# Reshaping a minibinder on the strand edge of ribosomal protein uL14

The binder covered an exposed strand on uL14, an archaeal protein of the large ribosomal subunit. This surface offered backbone hydrogen bonds, with hydrophobic patches and charged side chains on either side. Every structure and binding effect described here was computed, not measured.

Target sequence: MGTRRKLGRKRIVKPRTSYGVSNGSRLFITDNSGAKIAKIINVDHTKTRQRRLPKATVGDVVTVTIKKGKPELRGNILKAVVVRQRRIFRRIDGTRLCFEDNAGVIITPEGDPKGTEIRGPIAREAAEMFPRLASISSLIV

Starting binder: MPFKIIRAKNVSELWEDDKGIKSEVFKDGSIAYILPDDVTDEEFYEFKRQFKRLRKLRKLLENQ

Computed backbone of the complex, before any changes:
Amino acid sequence: MGTRRKLGRKRIVKPRTSYGVSNGSRLFITDNSGAKIAKIINVDHTKTRQRRLPKATVGDVVTVTIKKGKPELRGNILKAVVVRQRRIFRRIDGTRLCFEDNAGVIITPEGDPKGTEIRGPIAREAAEMFPRLASISSLIV
Amino acid sequence: MPFKIIRAKNVSELWEDDKGIKSEVFKDGSIAYILPDDVTDEEFYEFKRQFKRLRKLRKLLENQ
Repeated sequence: MGTRRKLGRKRIVKPRTSYGVSNGSRLFITDNSGAKIAKIINVDHTKTRQRRLPKATVGDVVTVTIKKGKPELRGNILKAVVVRQRRIFRRIDGTRLCFEDNAGVIITPEGDPKGTEIRGPIAREAAEMFPRLASISSLIV
Repeated sequence: MPFKIIRAKNVSELWEDDKGIKSEVFKDGSIAYILPDDVTDEEFYEFKRQFKRLRKLRKLLENQ
């Protein structure tokens, strides 16, 4: 059978009211994968407690189409992790924060980053869920 | 409103007002905002407006 490459481990519980992006939202791609702008077409919920939640927050995986970037990537359907959002979100410790943009990092279906470098900050929530993103990040907020 | 600019290791600018609202400006120009729990949306919007105005003014003075 398939190896359990997915971490499948405990996920960080996120408040429902902190979702900042949805189907149709655009993400600035903040890595060096070659993609620049992506549009969310589906939200992947690995825990299916939400029966049809088309919304995502930092740390969630989304399926996107590439709207701007390298010609070989444009129009392709890829997976991305949300690493920044404009909407204020609350952390478990009670801290509230937000960013100026909605941003993502392109990943392979296996969960590895497609690029080799993330430029700019990523939310701690994304780094905790995806240690491989943390390893190529210059700044985790 | 009064702002403080604090040098921070991985950010190019750190701004904080008298209500404790902070903005962290990173080297790529991206910005993170950190808010105390008791700050209203209106107070936050006003903070962003003033922060962006003062930051723009500071950049103009630096370019002289």

The binder had 64 residues, so all higher numbers below belong to the target. Its fourth strand paired with the target's backbone at Arg96, Cys98 and Glu100. Each candidate was built on the working design, the best sequence so far, and compared with it.

## The paired strand and its flanks

The first candidate carried Leu35→Glu + Asp37→Tyr. Leu35 had rested against target Arg96 and bonded to its backbone, while Asp37 formed a salt bridge with Arg90. The predicted verdict was a greatly impaired binder. No reliable docked arrangement emerged, perhaps because a hydrophobic contact and a charge pair were removed together.

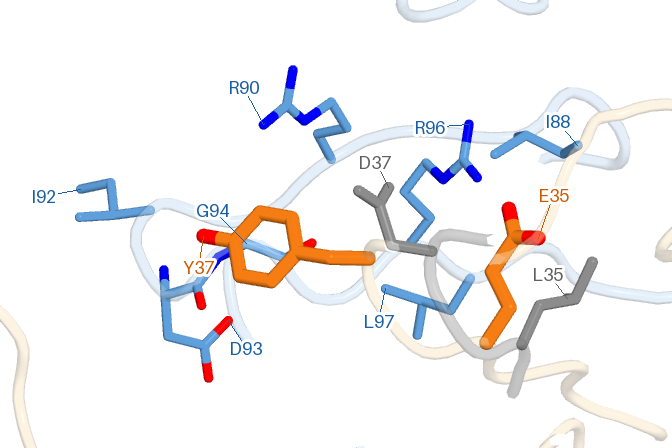
Leu35→Glu + Asp37→Tyr near target Ile88, Arg90 and Arg96, with old side chains gray, new ones orange and target residues blue. Only one of the repeated predictions is pictured each time, with dashes for its possible hydrogen bonds; the text follows the consensus of the predictions, so the two can differ.

Phe26→Asn + Lys52→His changed a ring lying on target Pro121, Leu139 and Val141, and a lysine paired with Glu100. This candidate was predicted to bind far more loosely, and could not be placed with confidence. Small, polar asparagine was probably a poor cover for that patch, though the lost charge may also have mattered.

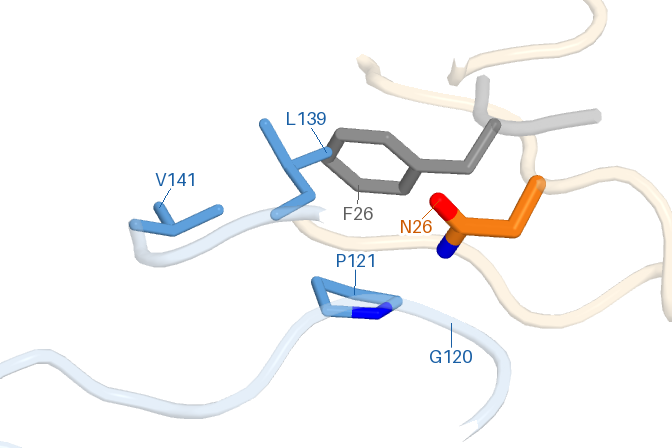
Phe26→Asn beside target Pro121, Leu139 and Val141.

Glu16→Val + Leu35→Phe involved a second-strand residue with no lasting target contact and the leucine on Arg96. Carrying these, the modelled complex appeared more stable, and the candidate became the working design. Phe35 kept the Arg96 contacts and also reached Ile88, while binder Asp37 gained a backbone hydrogen bond to Gly94. Val16 stayed out of the interface, making the broader hydrophobic ring the likelier cause, although it was not tested alone.

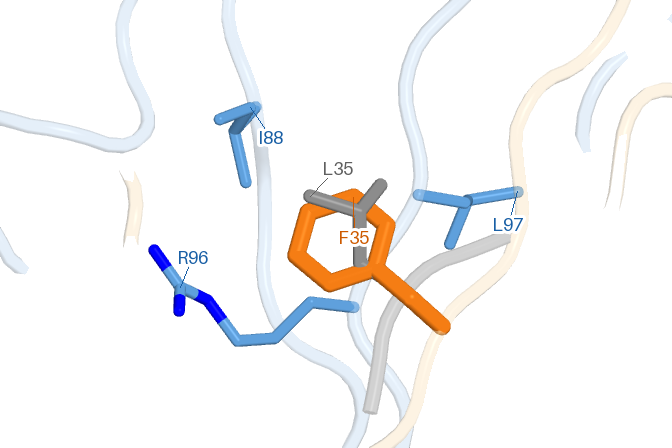
Leu35→Phe with target Ile88, Arg96 and Leu97.

Next came Ile6→Tyr + Phe26→Trp. Ile6, in the first strand, had no stable target partner, whereas Phe26 spanned its hydrophobic patch from the third. The computed verdict was an impaired binder. Tyr6 found no partner either, and Trp26 held Pro121 and Leu139 but lost Val141. Binder Ile34 picked up Leu97 and Val141, yet this may not have offset a poorer fit of the bulky indole.

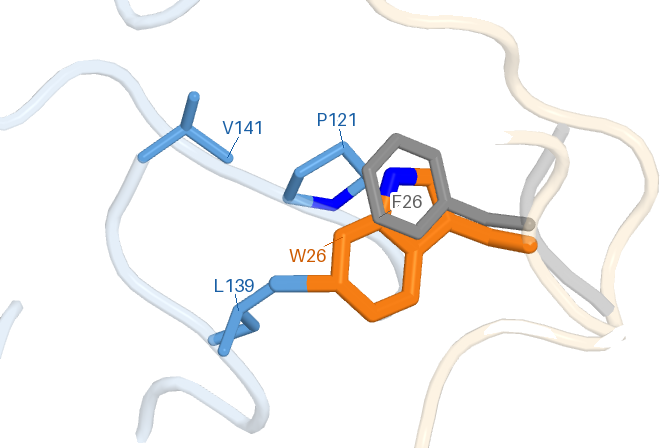
Phe26→Trp against target Pro121, Leu139 and Val141.

Val11→Gly + Asp38→Ser altered a second-strand residue and a loop residue, neither in steady contact with the target. Binding was predicted to be tighter, and both replacements joined the working design. The new residues also stayed clear of the target, but binder Ile34 now lay against Leu97. A subtle backbone adjustment was possible, though the contacts gave no direct explanation.

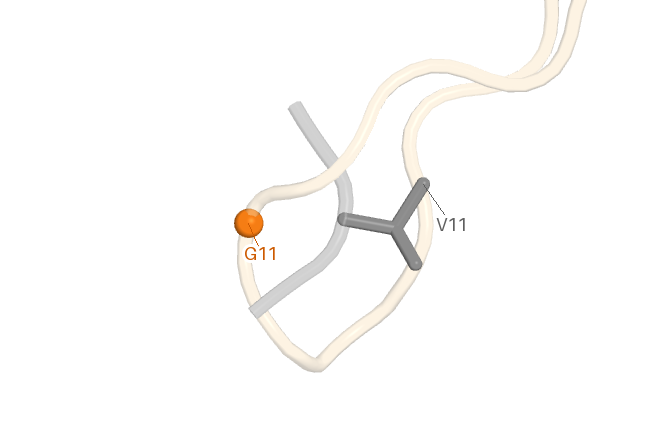
Val11→Gly with the old binder laid onto the new pose and no target residue close enough to draw.

In Phe26→Tyr + Phe35→Met + Lys59→Arg, the first ring had covered target Pro121, Leu139 and Val141, the second Ile88 and Arg96, and the helix lysine had no regular partner. The modelled complex appeared less stable than the working design. Met35 kept the same neighbours and Arg59 gained none, but Tyr26 lost Val141 and binder Asn10 left Leu139. Even an added hydroxyl may have unsettled the fit at position 26.

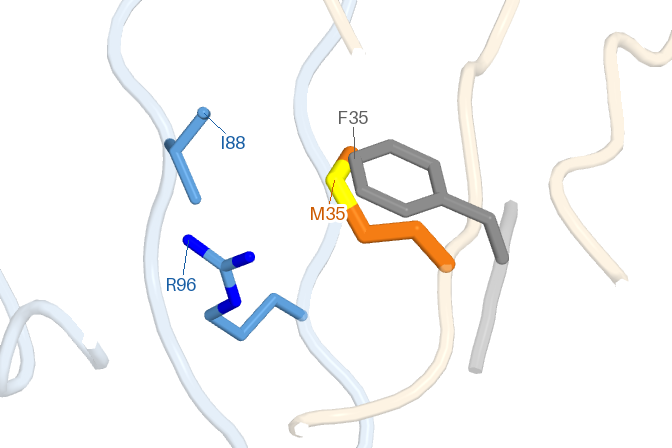
Phe35→Met beside target Ile88 and Arg96.

Arg7→Pro + Phe26→Tyr + Phe35→Met changed the same two rings along with a first-strand arginine outside the interface. The prediction was again an impaired binder. Pro7 made no steady contact, Tyr26 missed Val141, and Met35 held Arg96 without Ile88. Binder Asn10 and Ile34 also came off Leu139 and Leu97, respectively. The repeated setback suggested that the shared replacements were unfavorable, without separating them.

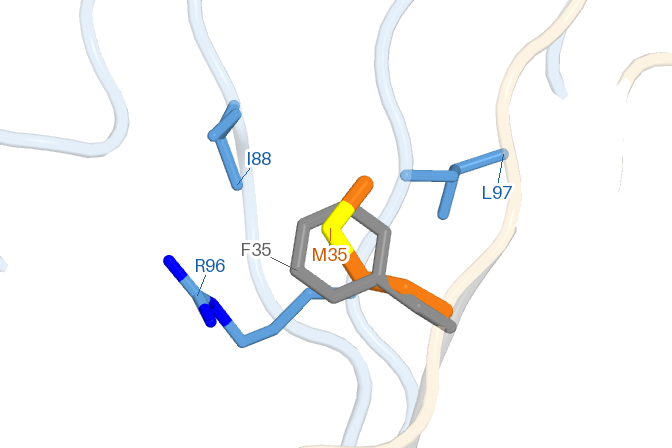
Phe35→Met with target Ile88, Arg96 and Leu97.

## Around target Glu100 and Pro121

Ile31→His + Pro36→Leu changed both ends of the paired strand. Ile31 had leaned on target Glu100 and bonded to its backbone, while Pro36 only grazed Gly94. Predicted binding was much looser. His31 still met Glu100 and hydrogen-bonded to it, but the backbone pairing there was gone, and Leu36 merely brushed Gly94 through Arg96. Binder Tyr33 lost Glu100 and Ser30 lost Pro121, suggesting that the strand sat less snugly.

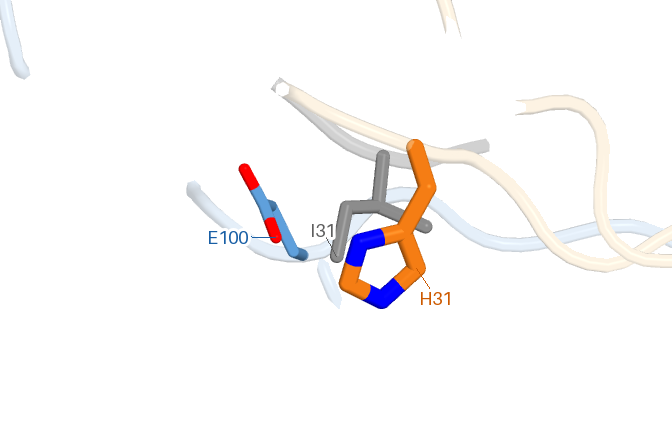
Ile31→His next to target Glu100.

Ser30→Met + Asp41→Ala replaced a fourth-strand serine touching target Pro121 and a helix aspartate paired with Arg96. With this pair, the computed complex appeared less stable. Met30 kept Pro121 and added Arg84, while Ala41 had no lasting contact. Losing the salt bridge plausibly outweighed any extra packing.

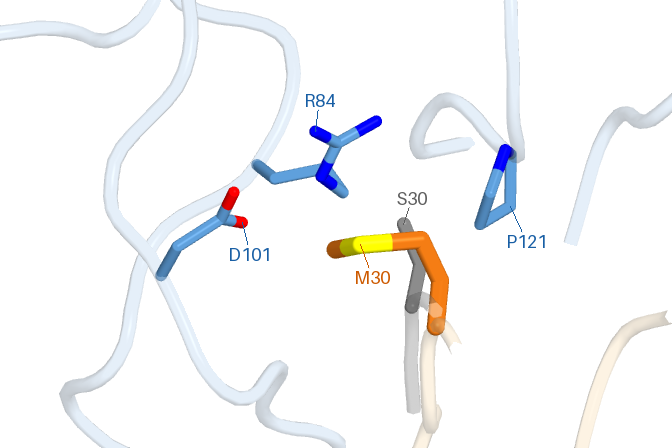
Ser30→Met among target Arg84, Asp101 and Pro121.

Asp28→Ser + Lys48→Gln removed two charges. The loop aspartate had skimmed target Arg119, Gly120 and Pro121, and the helix lysine had formed a salt bridge with Glu100. The predicted verdict was a roughly equivalent binder, and the working design stayed unchanged. Ser28 skimmed the same residues, while Gln48 scarcely reached Glu100. That bridge seemed dispensable, perhaps because binder Lys52 also paired with the glutamate.

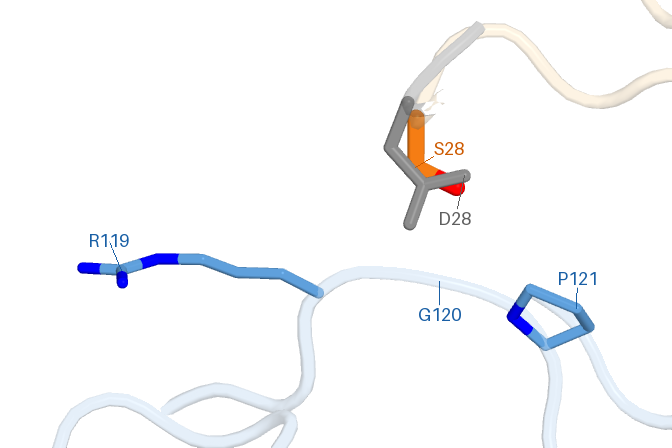
Asp28→Ser near target Arg119, Gly120 and Pro121.

Ser30→Asn + Ile31→Leu + Phe44→Asp affected the strand contacts with target Pro121 and Glu100, plus a helix ring seated on Ile88 and Cys98. The candidate was expected to bind far more loosely, with no dependable model of the complex. Putting a carboxylate on a hydrophobic surface was a likely cause, since burying charge is costly, but the strand replacements could have contributed.

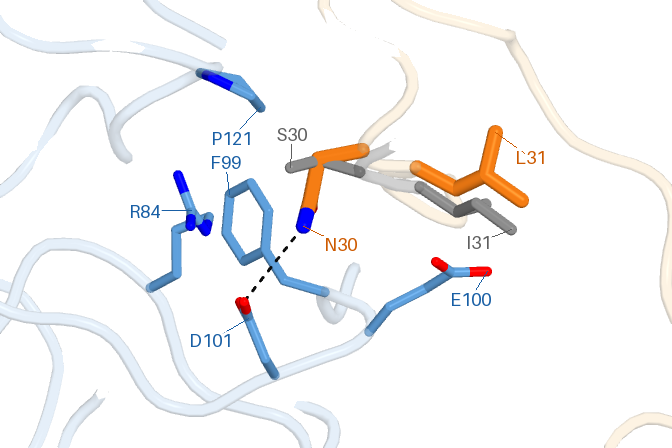
Ser30→Asn + Ile31→Leu near target Arg84, Glu100 and Pro121.

Phe26→Trp + Pro36→Tyr enlarged the ring on target Pro121, Leu139 and Val141, and the proline at the edge of Gly94. The modelled complex appeared much less stable. Tyr36 settled against Thr95, but Trp26 again lacked Val141, and binder Asn10 lost Leu139. Tryptophan apparently suited this patch poorly, and removing proline's backbone restraint may have added to the cost.

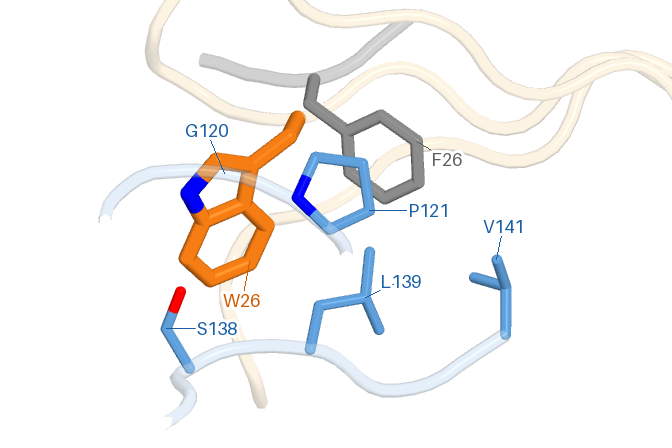
Phe26→Trp with target Pro121, Ser138, Leu139 and Val141.

Asn10→Met + Lys52→Ala exchanged a loop residue resting on target Leu139 and a helix lysine bridging to Glu100. The computed verdict was an impaired binder. Neither new side chain held a steady contact. The missing salt bridge was a plausible reason, although the pair left its share uncertain.

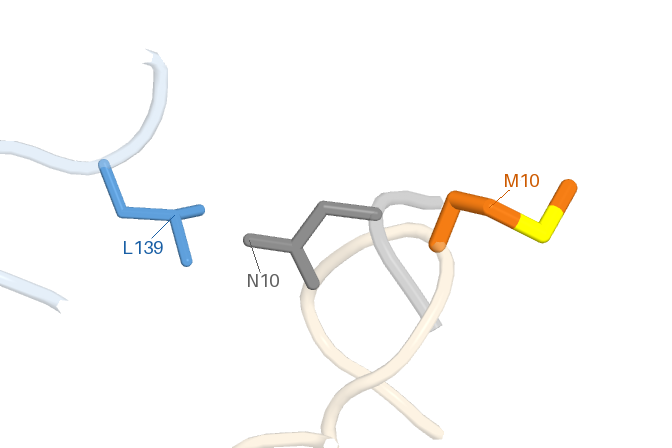
Asn10→Met near target Leu139.

Phe26→Val + Tyr33→Lys replaced two aromatics. Phe26 had covered the patch around target Leu139, while Tyr33 paired with the Cys98 backbone, lay against Cys98 and Glu100, and hydrogen-bonded to the latter. Binding was predicted to be far weaker, and no trustworthy placement was found. Valine was probably too short for its patch, and lysine, despite complementing the glutamate's charge, offered no flat packing face.

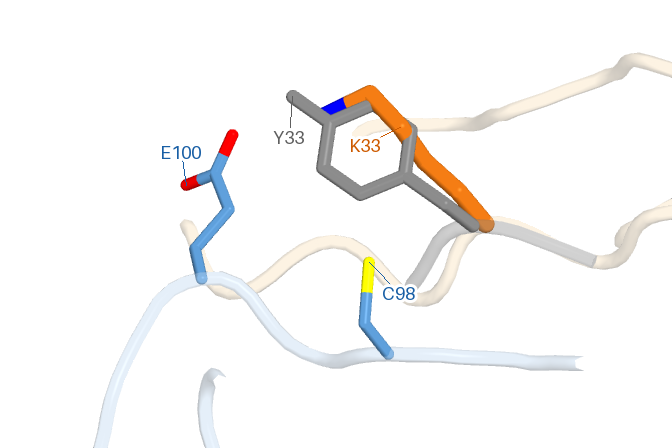
Tyr33→Lys beside target Cys98 and Glu100.

Asn10→Asp + Ser23→Ala + Ser30→Thr followed. Asn10 had touched target Leu139 and Ser30 had touched Pro121, while third-strand Ser23 had no steady partner. Carrying all three, the predicted complex appeared more stable, and this became the working design. Thr30 contacted both Arg84 and Pro121, whereas Asp10 and Ala23 stood clear, so the loop's Leu139 contact was evidently not essential. Threonine's extra methyl group and preference for strands may have helped, though its effect was not isolated.

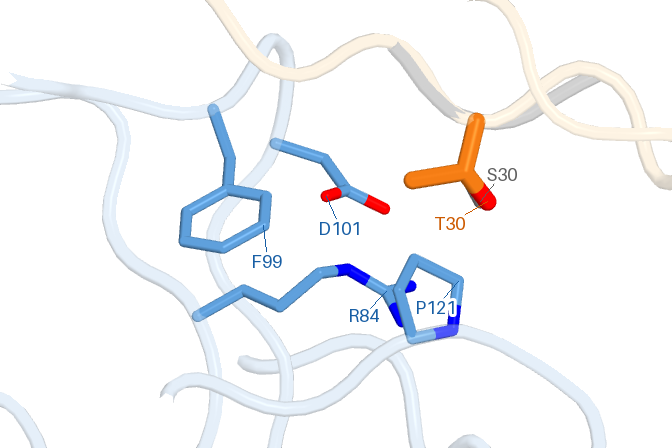
Ser30→Thr among target Arg84, Phe99, Asp101 and Pro121.

## The binder helix beside the paired strand

Ile31→Leu + Lys48→Gln + Lys52→Leu all bore on target Glu100, which shared a backbone bond with Ile31 and salt bridges with the lysines. The predicted verdict was a severely impaired binder. Leu31 kept the backbone bond and leaned on Glu100, and binder Tyr45 gained Ile88, but the salt bridges and the Tyr33 hydrogen bond to Glu100 vanished. Since Lys48→Gln had been tolerated earlier, leaving the glutamate without either lysine was a likely cause, though Leu31 could not be cleared.

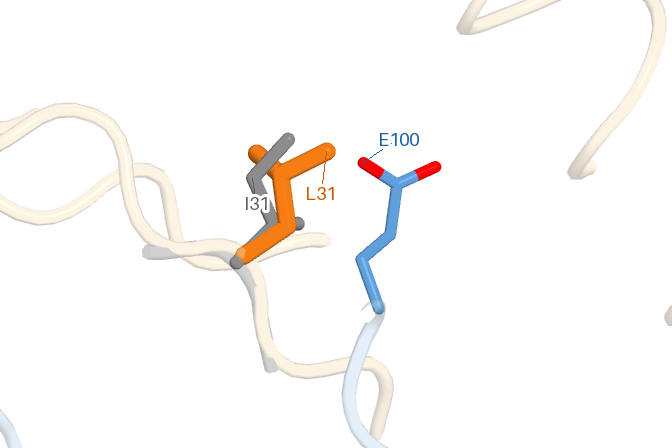
Ile31→Leu next to target Glu100.

Arg7→Pro + Lys48→Arg changed the arginine outside the interface and one lysine partner of target Glu100. This candidate was predicted to bind about as tightly as the working design, and was not carried forward. Pro7 made no lasting contact, Arg48 gave up the bridge and sat near the like charge of target Arg86, and binder Tyr45 met Ile88. Position 48 again seemed forgiving while Lys52 remained.

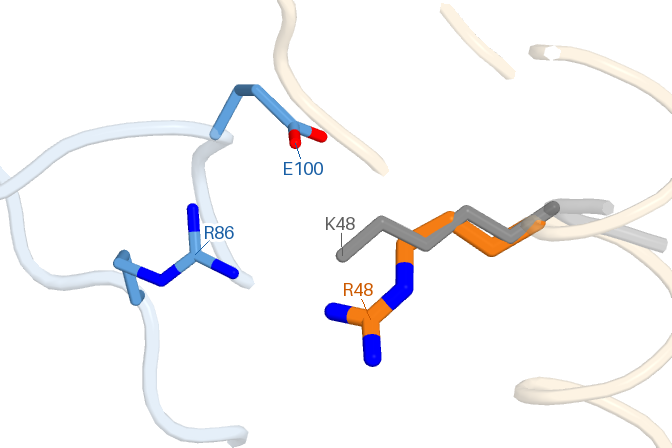
Lys48→Arg with target Arg86 and Glu100.

Phe35→Arg + Tyr45→Trp replaced the ring on target Ile88 and Arg96, and a helix tyrosine lightly touching Ile88. The modelled complex appeared far less stable. Arg35 retained the packing and backbone bond but brought positive charge close to Arg96, while Trp45 had no steady contact. Binder Asp41 lost its bridge to Arg96, and Asp37 took one up while losing its Gly94 backbone bond. Charge repulsion may have driven this rearrangement.

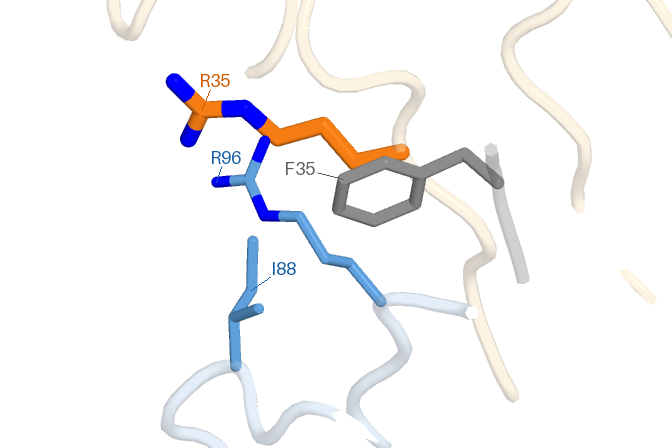
Phe35→Arg beside target Ile88 and Arg96.

Ala32→Phe + Ile34→Trp + Phe44→Val enlarged the strand residues on target Phe99 and Leu97, and shrank the helix residue on Ile88 and Cys98. The computed verdict was an impaired binder. Phe32 spread over Leu97, Cys98, Phe99 and Val141, and Trp34 over Thr95 and Leu97. However, Val44 only grazed Ile88 and Arg96, and binder Asp37 lost its Gly94 bond. The added strand contacts apparently could not replace the helix packing, or themselves caused crowding.

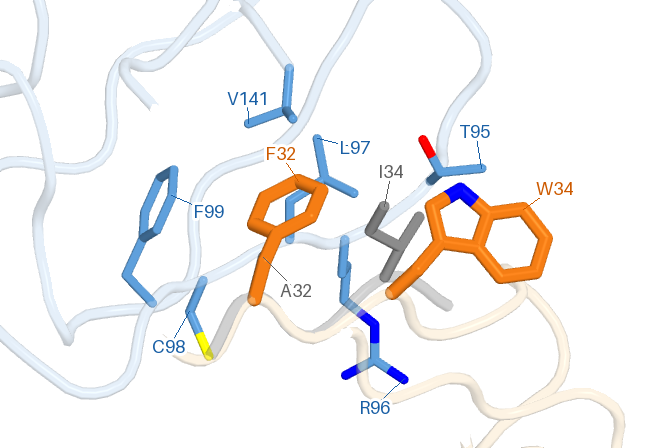
Ala32→Phe + Ile34→Trp along target Thr95, Leu97, Cys98, Phe99 and Val141.

## The interface as a whole

The best design carried Asn10→Asp + Val11→Gly + Glu16→Val + Ser23→Ala + Ser30→Thr + Leu35→Phe + Asp38→Ser. It was predicted to bind far better than the start, with a confidently modelled interface.

Final binder: MPFKIIRAKDGSELWVDDKGIKAEVFKDGTIAYIFPDSVTDEEFYEFKRQFKRLRKLRKLLENQ

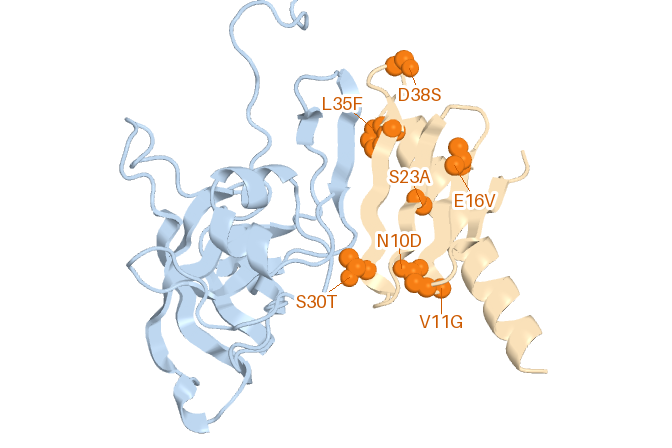
The final complex, with the target pale blue, the binder pale orange and side chains that differ from the start as orange spheres.

The predictions favored a binder whose positions 31, 33 and 35 paired with the backbone of target Glu100, Cys98 and Arg96, extended by Asp37 at Gly94. Around that strand they favored well-fitted aromatics: Phe26 across Pro121, Leu139 and Val141, Tyr33 on Cys98 and Glu100, Phe35 on Ile88 and Arg96, and Phe44 on Ile88 and Cys98. The smaller Thr30, Ala32 and Ile34 completed the packing. Complementary charges lined the edges, with binder Asp37 facing Arg90, Asp41 facing Arg96 and Lys52 facing Glu100, while position 48 allowed more freedom.

Because replacements came in groups, these preferences remained inferences. The predictions argued against resizing Phe26, placing charge at positions 35 or 44, stripping both lysines from around target Glu100, and trading backbone pairing for extra side-chain contacts.